# Trial notes: a nanobody against a DegV family protein

The target was a DegV family protein from *Garciella nitratireducens*; the sequence used may be one domain of it. The binder was a nanobody of 113 residues, which meets its target mainly through three loops, CDR1, CDR2 and CDR3. All structures and outcomes below were computed; nothing was measured in a laboratory. Residues are numbered sequentially along each chain, not by an antibody scheme.

Target sequence: MVGIEKTRGKKRAMDILINKVPSYAKNIYVHHILNEKEAEEVAKILKKKCPEANILVEEIGPVTGSHLGPYAIGIVYNW

Starting design, the first reference: QVQLVESGGGLVQPGRSLRLSCAASGYTIGYLYSAWYRQAPGKQRELVASIKDDDSTDYADSVKGRFTISRDNGKNTVYLQMNSLKPEDTAVYYCNVGYGAYWGQGTQVTVSS

Predicted complex (target, then binder):
Amino acid sequence: MVGIEKTRGKKRAMDILINKVPSYAKNIYVHHILNEKEAEEVAKILKKKCPEANILVEEIGPVTGSHLGPYAIGIVYNW
Amino acid sequence: QVQLVESGGGLVQPGRSLRLSCAASGYTIGYLYSAWYRQAPGKQRELVASIKDDDSTDYADSVKGRFTISRDNGKNTVYLQMNSLKPEDTAVYYCNVGYGAYWGQGTQVTVSS
């Protein structure tokens, strides 16, 4: 199964995204636009929640993420 | 630098109440999963209460009906209201935010005559 969750950096929405990722997730991809510090914090929390998961943090370019705007964060995961 | 600081512990008589506070600095708790754990001497740390993003809560059987977890995002703080305290509630109480990502140093609660 694949889950895809995105937000424009609002704290409440980010917390809800993190809470949705199942603890048994296998692979987790944290994507961001110009927001590495927040994305790394998200990844840190997800590593504690999902200790068996492989987690990658990736910056997406402004062209690819233009409809999301700066500071957007997305979480893609499978299980 | 993320810090969680517990307060509100102390020595109280059985049947009395205490309110524990866990204030965060360097991190906004928001709606992230938060919990209180406790550890009595010679025992393993145990989950006491937790709260999720939708404000749903869960409690250890030994504290149900007596303890209430809550949060106040305006104060960046998680609370544990502990009513009808018993000697068996004696422990160091720890605040946890983020599924184990952040822990406080603990506050001692002692319930004794």

The site lay on helical parts of the target. One stretch offered K11, R12, D15, I16, I18 and N19, and the other E41, K44, I45, K48 and K49. It was therefore a mixed surface: many positive charges, two acids, a polar asparagine and a few greasy isoleucines.

In the starting model, CDR1 did much of the work. Binder Y27 hydrogen-bonded to target K11 and lay against E41 and I45, while T28 contacted K11. Y31 sat against R12 and D15, and L32 reached D15, I18 and I45. From CDR2, D53 hydrogen-bonded to N19. From CDR3, Y99 reached N19 and K49, A101 touched I45 and K48, and Y102 met E41 and I45. Each trial below was compared with the reference standing at that moment.

## Trial 1: Y102N

This trial changed binder Y102, in CDR3, to asparagine. Computed binding went down sharply, and the reference stayed as it was. Y102 had hydrogen-bonded to target E41 and rested against I45. With N102 the model no longer settled on a reliable placement. Asparagine is polar but small and has no aromatic ring, so it probably could not replace the tyrosine's cover over I45.

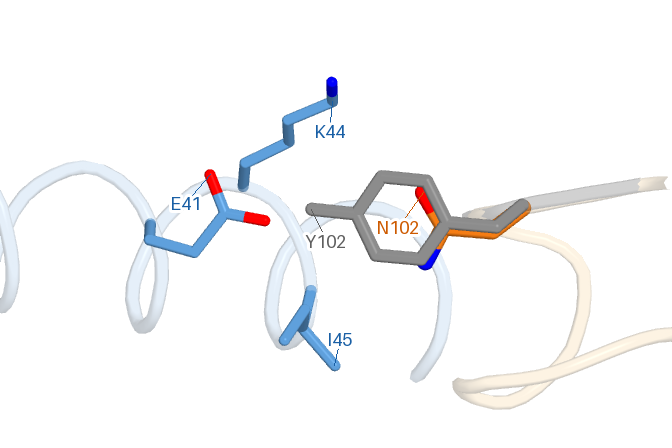
Close-up of Y102N with target residues E41, K44 and I45, the variant laid onto the earlier design's pose; the old side chain is gray, the new one orange and the target blue. Only one of the repeated predictions is pictured each time, with dashes for its possible hydrogen bonds; the text goes by what most predictions agree on, which may be fewer bonds.

## Trial 2: Y99R

The change here was Y99R, also in CDR3. It sent computed binding down by a large margin, so the reference was kept. Y99 had hydrogen-bonded to target N19 and packed against N19 and K49. No trustworthy placement emerged for R99. A likely reason is charge: arginine is positive, and so is the neighboring K49.

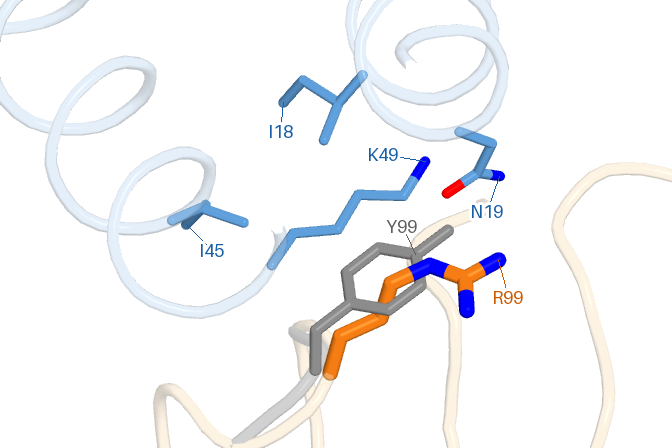
Close-up of Y99R with target residues I18, N19, I45 and K49, the variant laid onto the earlier design's pose.

## Trial 3: Y31L

In CDR1, Y31 became leucine. Computed binding went down, plainly though not drastically, and the reference was unchanged. Y31 had lain against target R12 and D15, while its backbone hydrogen-bonded to D15 and N19. The model of L31 was too uncertain to read contacts from. Leucine lacks both the ring and the hydroxyl of tyrosine, which may suit it poorly to these charged neighbors.

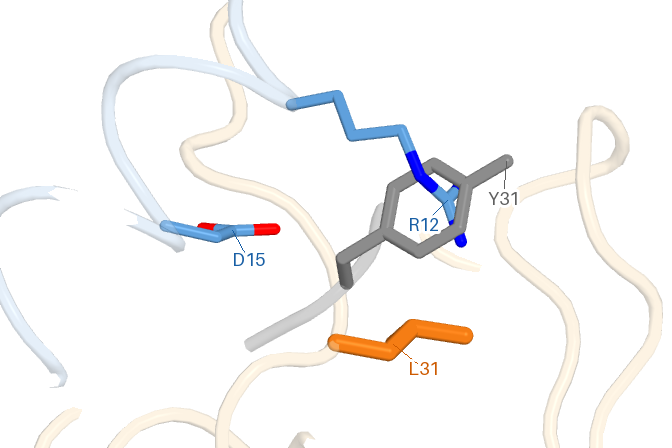
Close-up of Y31L with target residues R12 and D15.

## Trial 4: G98Q + G100Y

Two CDR3 glycines were changed together, G98 to glutamine and G100 to tyrosine. Computed binding fell far below the reference, which remained in place. Before the changes, G98 had only light contact with target I45 and K48, and G100 with K48. Afterward the binder had no dependable position. Both new side chains are much larger than glycine and may have crowded the loop, but the pair cannot be separated.

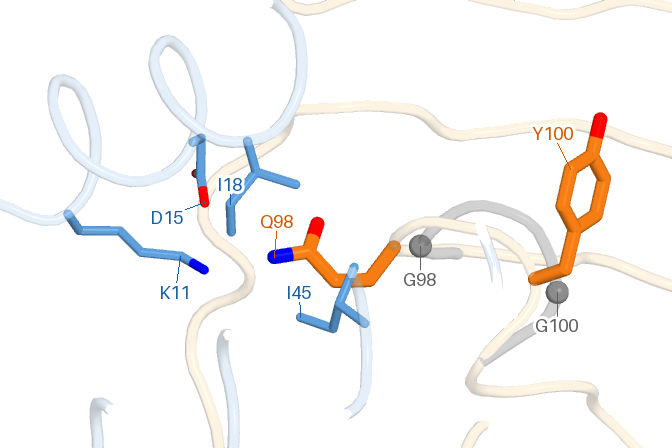
Close-up of G98Q and G100Y with target residues K11, D15, I18 and I45, the variant laid onto the earlier design's pose.

## Trial 5: Y99E

Y99 was changed again, this time to glutamate. Computed binding went up, and this design became the new reference, carrying E99 forward. The tyrosine's hydrogen bond to target N19 was gone; in its place E99 formed a salt bridge with K49. Nearby, A101 shifted its packing from I45 to K49, Y102 gained contact with K48, and L32 lost its backbone hydrogen bond to D15 and its packing on I45. The opposite charges of E99 and K49 plausibly helped.

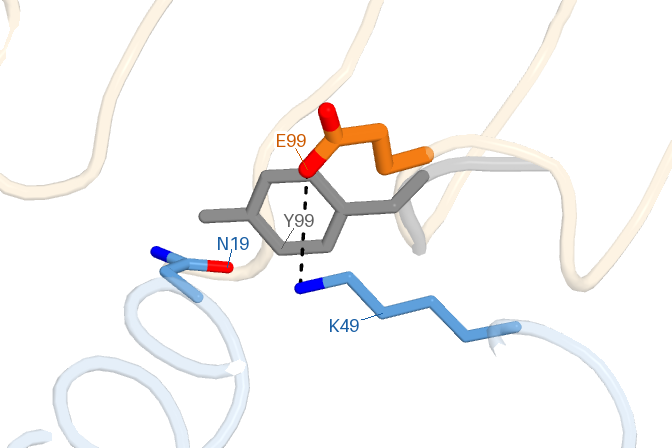
Close-up of Y99E with target residues N19 and K49, the old binder laid onto the new pose.

## Trial 6: G30L

On the E99 reference, G30 of CDR1 was changed to leucine. Computed binding went down, and the reference held. G30 had made only slight contact with target K11 and D15. The variant was modelled in a different pose, with L30 against K20, I75 and Y77 and a backbone-to-backbone hydrogen bond to I75. A bulky, greasy side chain may have favored that other surface.

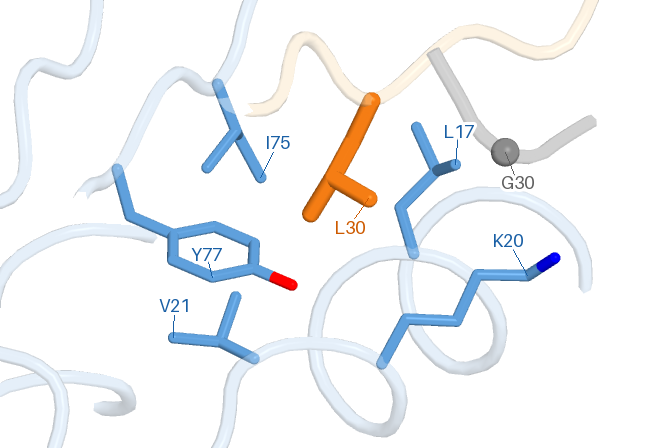
Close-up of G30L with target residues L17, K20, V21, I75 and Y77, the old binder laid onto the new pose.

## Trial 7: Y31H + D53E

Y31 became histidine in CDR1 while D53 became glutamate in CDR2. The pair lowered computed binding, and neither change was kept. Y31 had packed on target R12 and D15, with backbone hydrogen bonds to D15 and N19; D53 had packed on I16 and hydrogen-bonded to N19. Neither new residue could be placed with confidence. Glutamate keeps the charge of aspartate but is longer, so fit may matter at 53, though either change could be responsible.

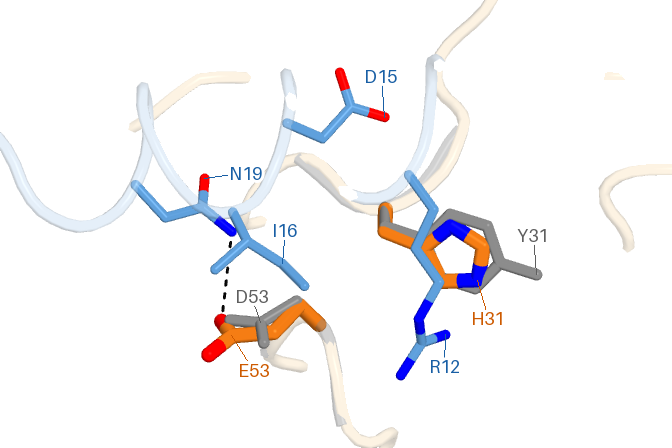
Close-up of Y31H and D53E with target residues R12, D15, I16 and N19.

## Trial 8: Y31F + A101V

This trial joined Y31F in CDR1 to A101V in CDR3. Down went computed binding, by a wide margin, and the reference stood. Y31 had its usual contacts with target R12, D15 and N19, and A101 lay against K48 and K49. The variant gave no reliable interface. Phenylalanine keeps the ring but loses the hydroxyl, which hints that the ring alone was not enough, unless the larger V101 did the harm.

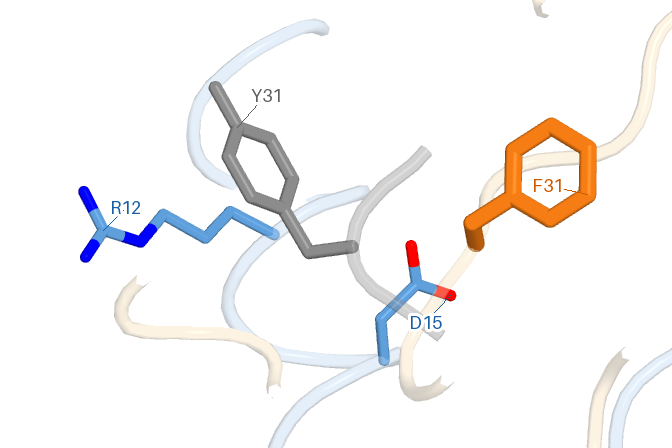
Close-up of Y31F with target residues R12 and D15, the variant laid onto the earlier design's pose.

## Trial 9: G30K + G98T

G30 was changed to lysine and G98 to threonine. Computed binding dropped heavily, leaving the reference untouched. Both glycines had been at the fringe of the interface, G30 near target K11 and D15 and G98 near K49. The model could not fix where the variant sat. K30 would add a positive charge close to K11, a plausible source of repulsion, but T98 may have contributed.

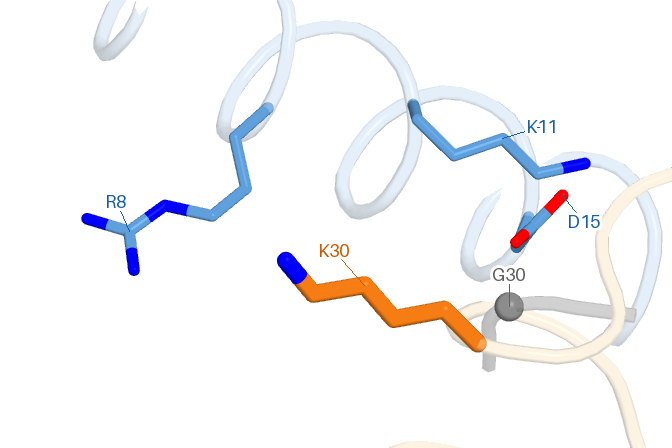
Close-up of G30K with target residues R8, K11 and D15, the variant laid onto the earlier design's pose.

## Trial 10: Y27V

At the start of CDR1, Y27 was changed to valine. The result was a large fall in computed binding, and Y27 stayed. It had hydrogen-bonded to target K11 and packed on I45. With V27, a confident interface was lost. Valine is greasy enough for I45 but smaller, and it has no side-chain group to hydrogen-bond with K11, which probably explains part of the loss.

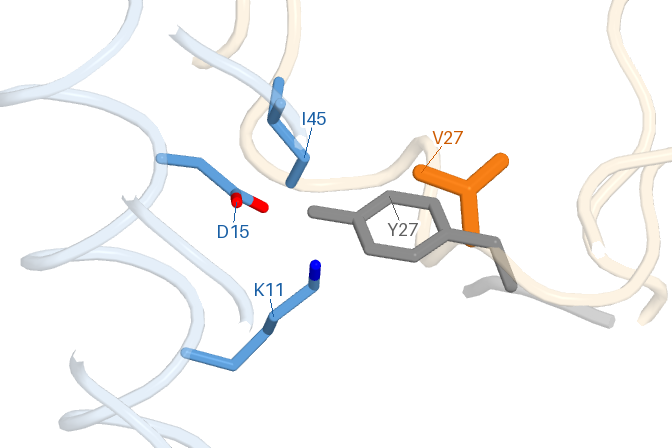
Close-up of Y27V with target residues K11, D15 and I45, the variant laid onto the earlier design's pose.

## Trial 11: T28Y + Y31R

Two CDR1 changes came together, T28Y and Y31R. Computed binding was far lower than the reference, which was retained. T28 had packed on target K11 and hydrogen-bonded to it through its backbone; Y31 had contacted R12, D15 and N19. The variant's placement was unresolved. R31 would bring a positive charge beside R12, which may outweigh any attraction to D15, but Y28 cannot be cleared.

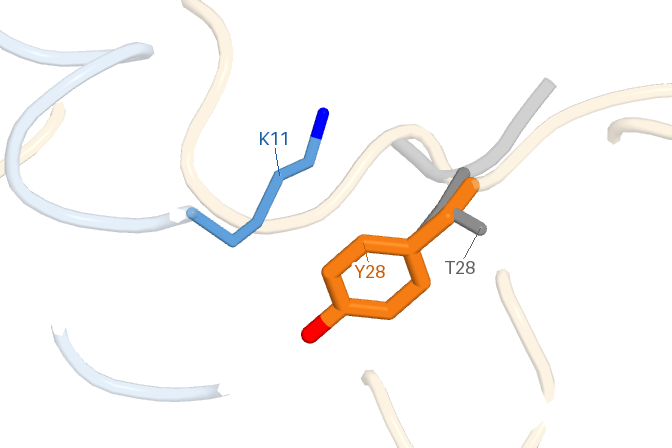
Close-up of T28Y with target residue K11, the variant laid onto the earlier design's pose.

## Trial 12: S34L + E99Y

S34, in CDR1, became leucine, and E99 went back to tyrosine. Computed binding went down steeply, so S34 and E99 both remained. S34 had no steady contact with the target, while E99 held its salt bridge to K49. No convincing pose was found for the variant. Losing that salt bridge may have hurt, or the larger L34 may have disturbed the binder itself; the trial could not tell them apart.

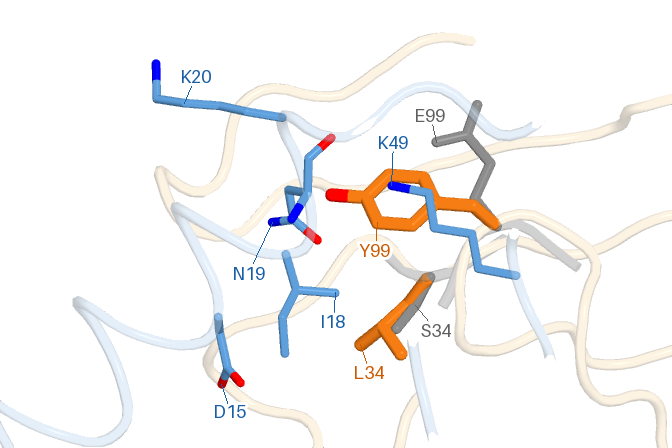
Close-up of S34L and E99Y with target residues D15, I18, N19, K20 and K49, the variant laid onto the earlier design's pose.

## Trial 13: T28Q + Y31K

This time T28 became glutamine and Y31 became lysine. Computed binding again went far down, and the reference did not move. The contacts at stake were T28 with target K11, and Y31 with R12, D15 and N19. None could be read reliably in the variant. As with arginine, a lysine at 31 would sit close to the positive R12, a probable handicap, with the share owed to Q28 unknown.

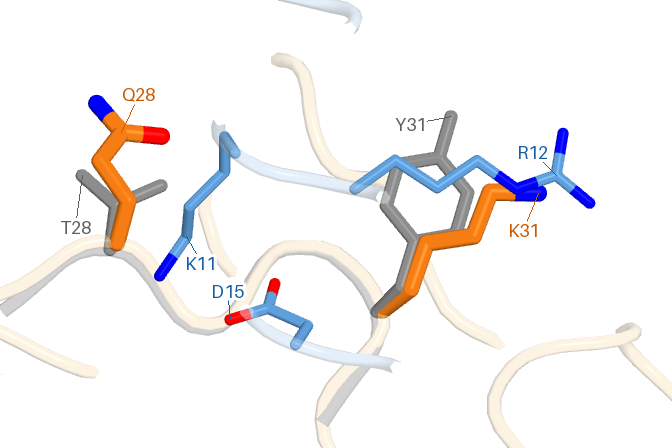
Close-up of T28Q and Y31K with target residues K11, R12 and D15, the variant laid onto the earlier design's pose.

## Trial 14: Y31W + D53Y

Y31 was changed to tryptophan and D53 to tyrosine. Computed binding went down by a large amount, and both original residues stayed. Y31 had packed on target R12 and D15; D53 had touched I16 and hydrogen-bonded to N19. The variant had no settled pose. Both new side chains are bulkier than the old ones, and Y53 also lacks the acid, so crowding or the lost charge could be to blame.

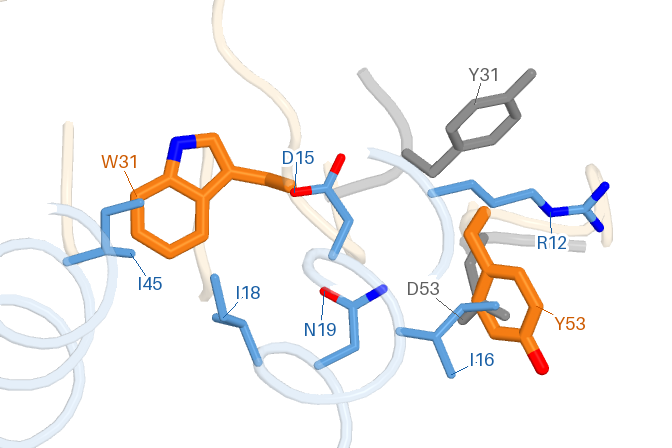
Close-up of Y31W and D53Y with target residues R12, D15, I16, I18, N19 and I45, the variant laid onto the earlier design's pose.

## Trial 15: D54Q + E99W

In CDR2, D54 became glutamine, and in CDR3, E99 became tryptophan. Computed binding went up, and the design with Q54 and W99 became the reference. D54 had only grazed target R12, and Q54 had no steady contact. W99 gave up the salt bridge but hydrogen-bonded to N19 and packed on N19 and K49. Y27 regained E41, while L32 and A101 regained I45; Y31 lost its packing on D15, A101 its contact with K49, and Y102 its contact with K48. The broad aromatic ring may have helped, though D54Q was not tested alone.

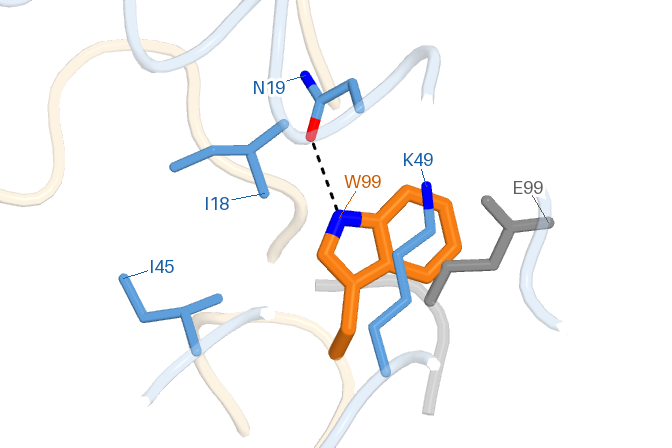
Close-up of E99W with target residues I18, N19, I45 and K49.

## Trial 16: Y31L

Y31L was tried again, now on the reference with Q54 and W99. Computed binding went down, this time by a large margin, and Y31 was kept. In this reference Y31 hydrogen-bonded to target R12 and packed on it, with backbone hydrogen bonds to D15 and N19. L31 left the model without a clear pose. Leucine cannot make a side-chain hydrogen bond to R12, a likely part of the cost.

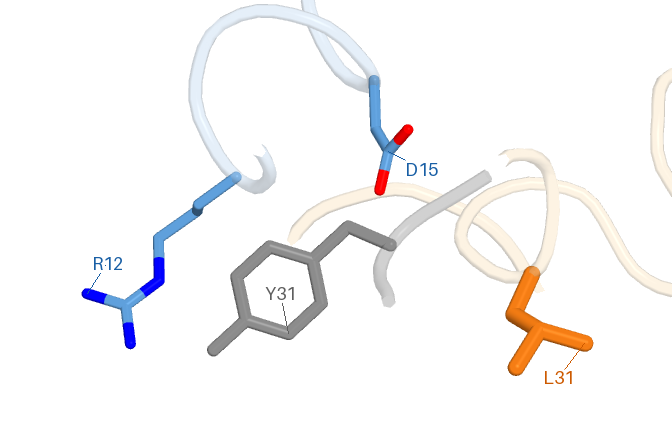
Close-up of Y31L with target residues R12 and D15, the variant laid onto the earlier design's pose.

## Trial 17: G30A + W99Y

G30 became alanine and W99 became tyrosine. Computed binding fell far below the reference, which kept G30 and W99. Here the interface could still be modelled. Y99 hydrogen-bonded to target N19 and packed on K49, but no longer packed on N19; D53 lost its contact with I16, and A30 only brushed D15. These modest losses do not clearly account for so large a drop.

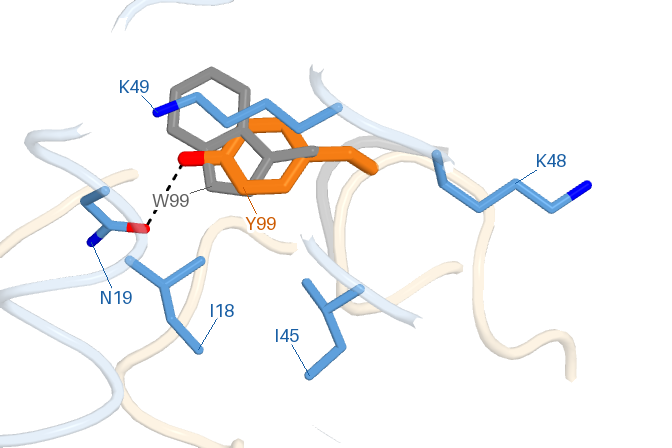
Close-up of W99Y with target residues I18, N19, I45, K48 and K49.

## Trial 18: Y33I + D53E

Y33 of CDR1 was changed to isoleucine together with D53E in CDR2. Computed binding went down sharply, and the reference survived intact. Y33 had hydrogen-bonded to target N19 through its backbone, and D53 had also hydrogen-bonded to N19 while packing on I16. The variant was not placed reliably. Isoleucine lacks tyrosine's ring and hydroxyl, which may matter, but the longer E53 is an equal suspect.

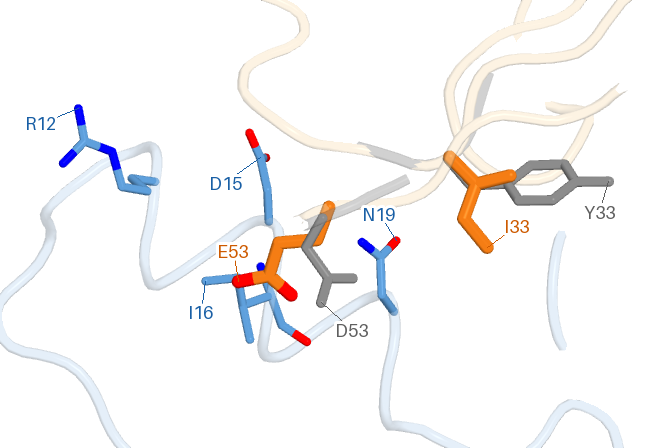
Close-up of Y33I and D53E with target residues R12, D15, I16 and N19, the variant laid onto the earlier design's pose.

## Trial 19: S34A + W99Y

S34 became alanine and W99 became tyrosine. Computed binding went up by a large margin, and this design became the reference. Y99 kept the hydrogen bond to target N19 and the packing on N19 and K49. Position 34 had no steady target contact before or after. D53 lost its packing on I16 and A101 its packing on K48, so the contacts do not explain the gain. A34 may have acted within the binder, but it was not tested alone.

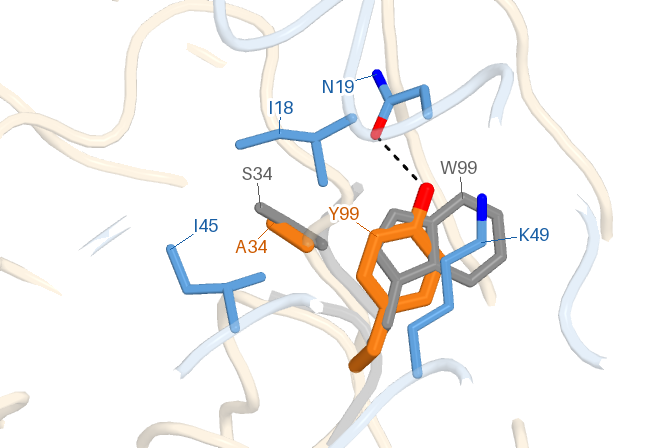
Close-up of S34A and W99Y with target residues I18, N19, I45 and K49.

## The best design

The design from Trial 19 was the best overall, with computed binding far above that of the start. Position 99 had passed through glutamate and tryptophan and returned to tyrosine, so only S34A and D54Q separated the final sequence from the first. Neither was isolated, and neither residue had a steady target contact.

Final design: QVQLVESGGGLVQPGRSLRLSCAASGYTIGYLYAAWYRQAPGKQRELVASIKDQDSTDYADSVKGRFTISRDNGKNTVYLQMNSLKPEDTAVYYCNVGYGAYWGQGTQVTVSS

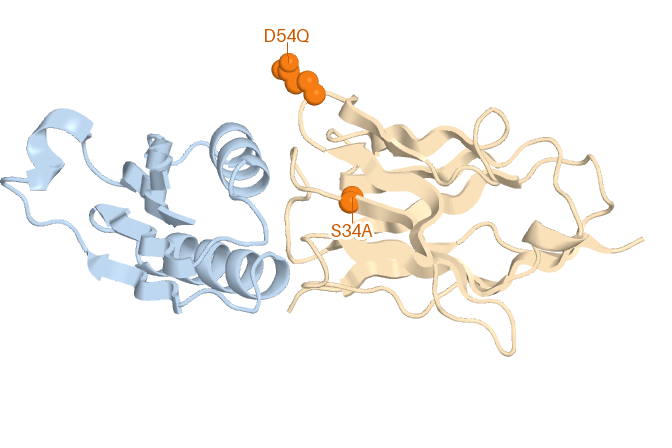
The whole final complex, with the target in pale blue, the binder in pale orange and the side chains that differ from the start as orange spheres.

## What this target wants from a binder

The predictions favor a CDR1 rich in tyrosine. Y27 suits target K11, E41 and I45 with a ring and a polar group, and valine was a poor substitute. Y31 serves R12, I16, D15 and N19; leucine failed there twice on its own, and H, F, R, K and W all fared worse in combinations. T28 and Y33 are best kept, though their replacements were tested only beside other changes. L32, which covers D15, I18 and I45, was never varied.

In CDR2, a short acid at 53 is favored for its hydrogen bond to N19. Glutamate and tyrosine there came only in losing pairs, so this lesson is tentative. K52 packs on N19 in the final model but was not tested.

In CDR3, Y102 is worth keeping for its hydrogen bond to E41. Position 99 should meet N19 or K49: glutamate, tryptophan and tyrosine each appeared in a design that improved, while arginine did badly beside K49. Tyrosine's success depended on its companions, since it fared well with A34 but badly with A30 or L34.

The predictions advise against adding positive charge near K11, R12 and K49, and against bulk at glycines 30, 98 and 100. Even alanine at 30 accompanied a large loss, though only leucine was tested there alone. Small residues look safer at 34, away from the target, which is a reminder that a position without contacts can still matter.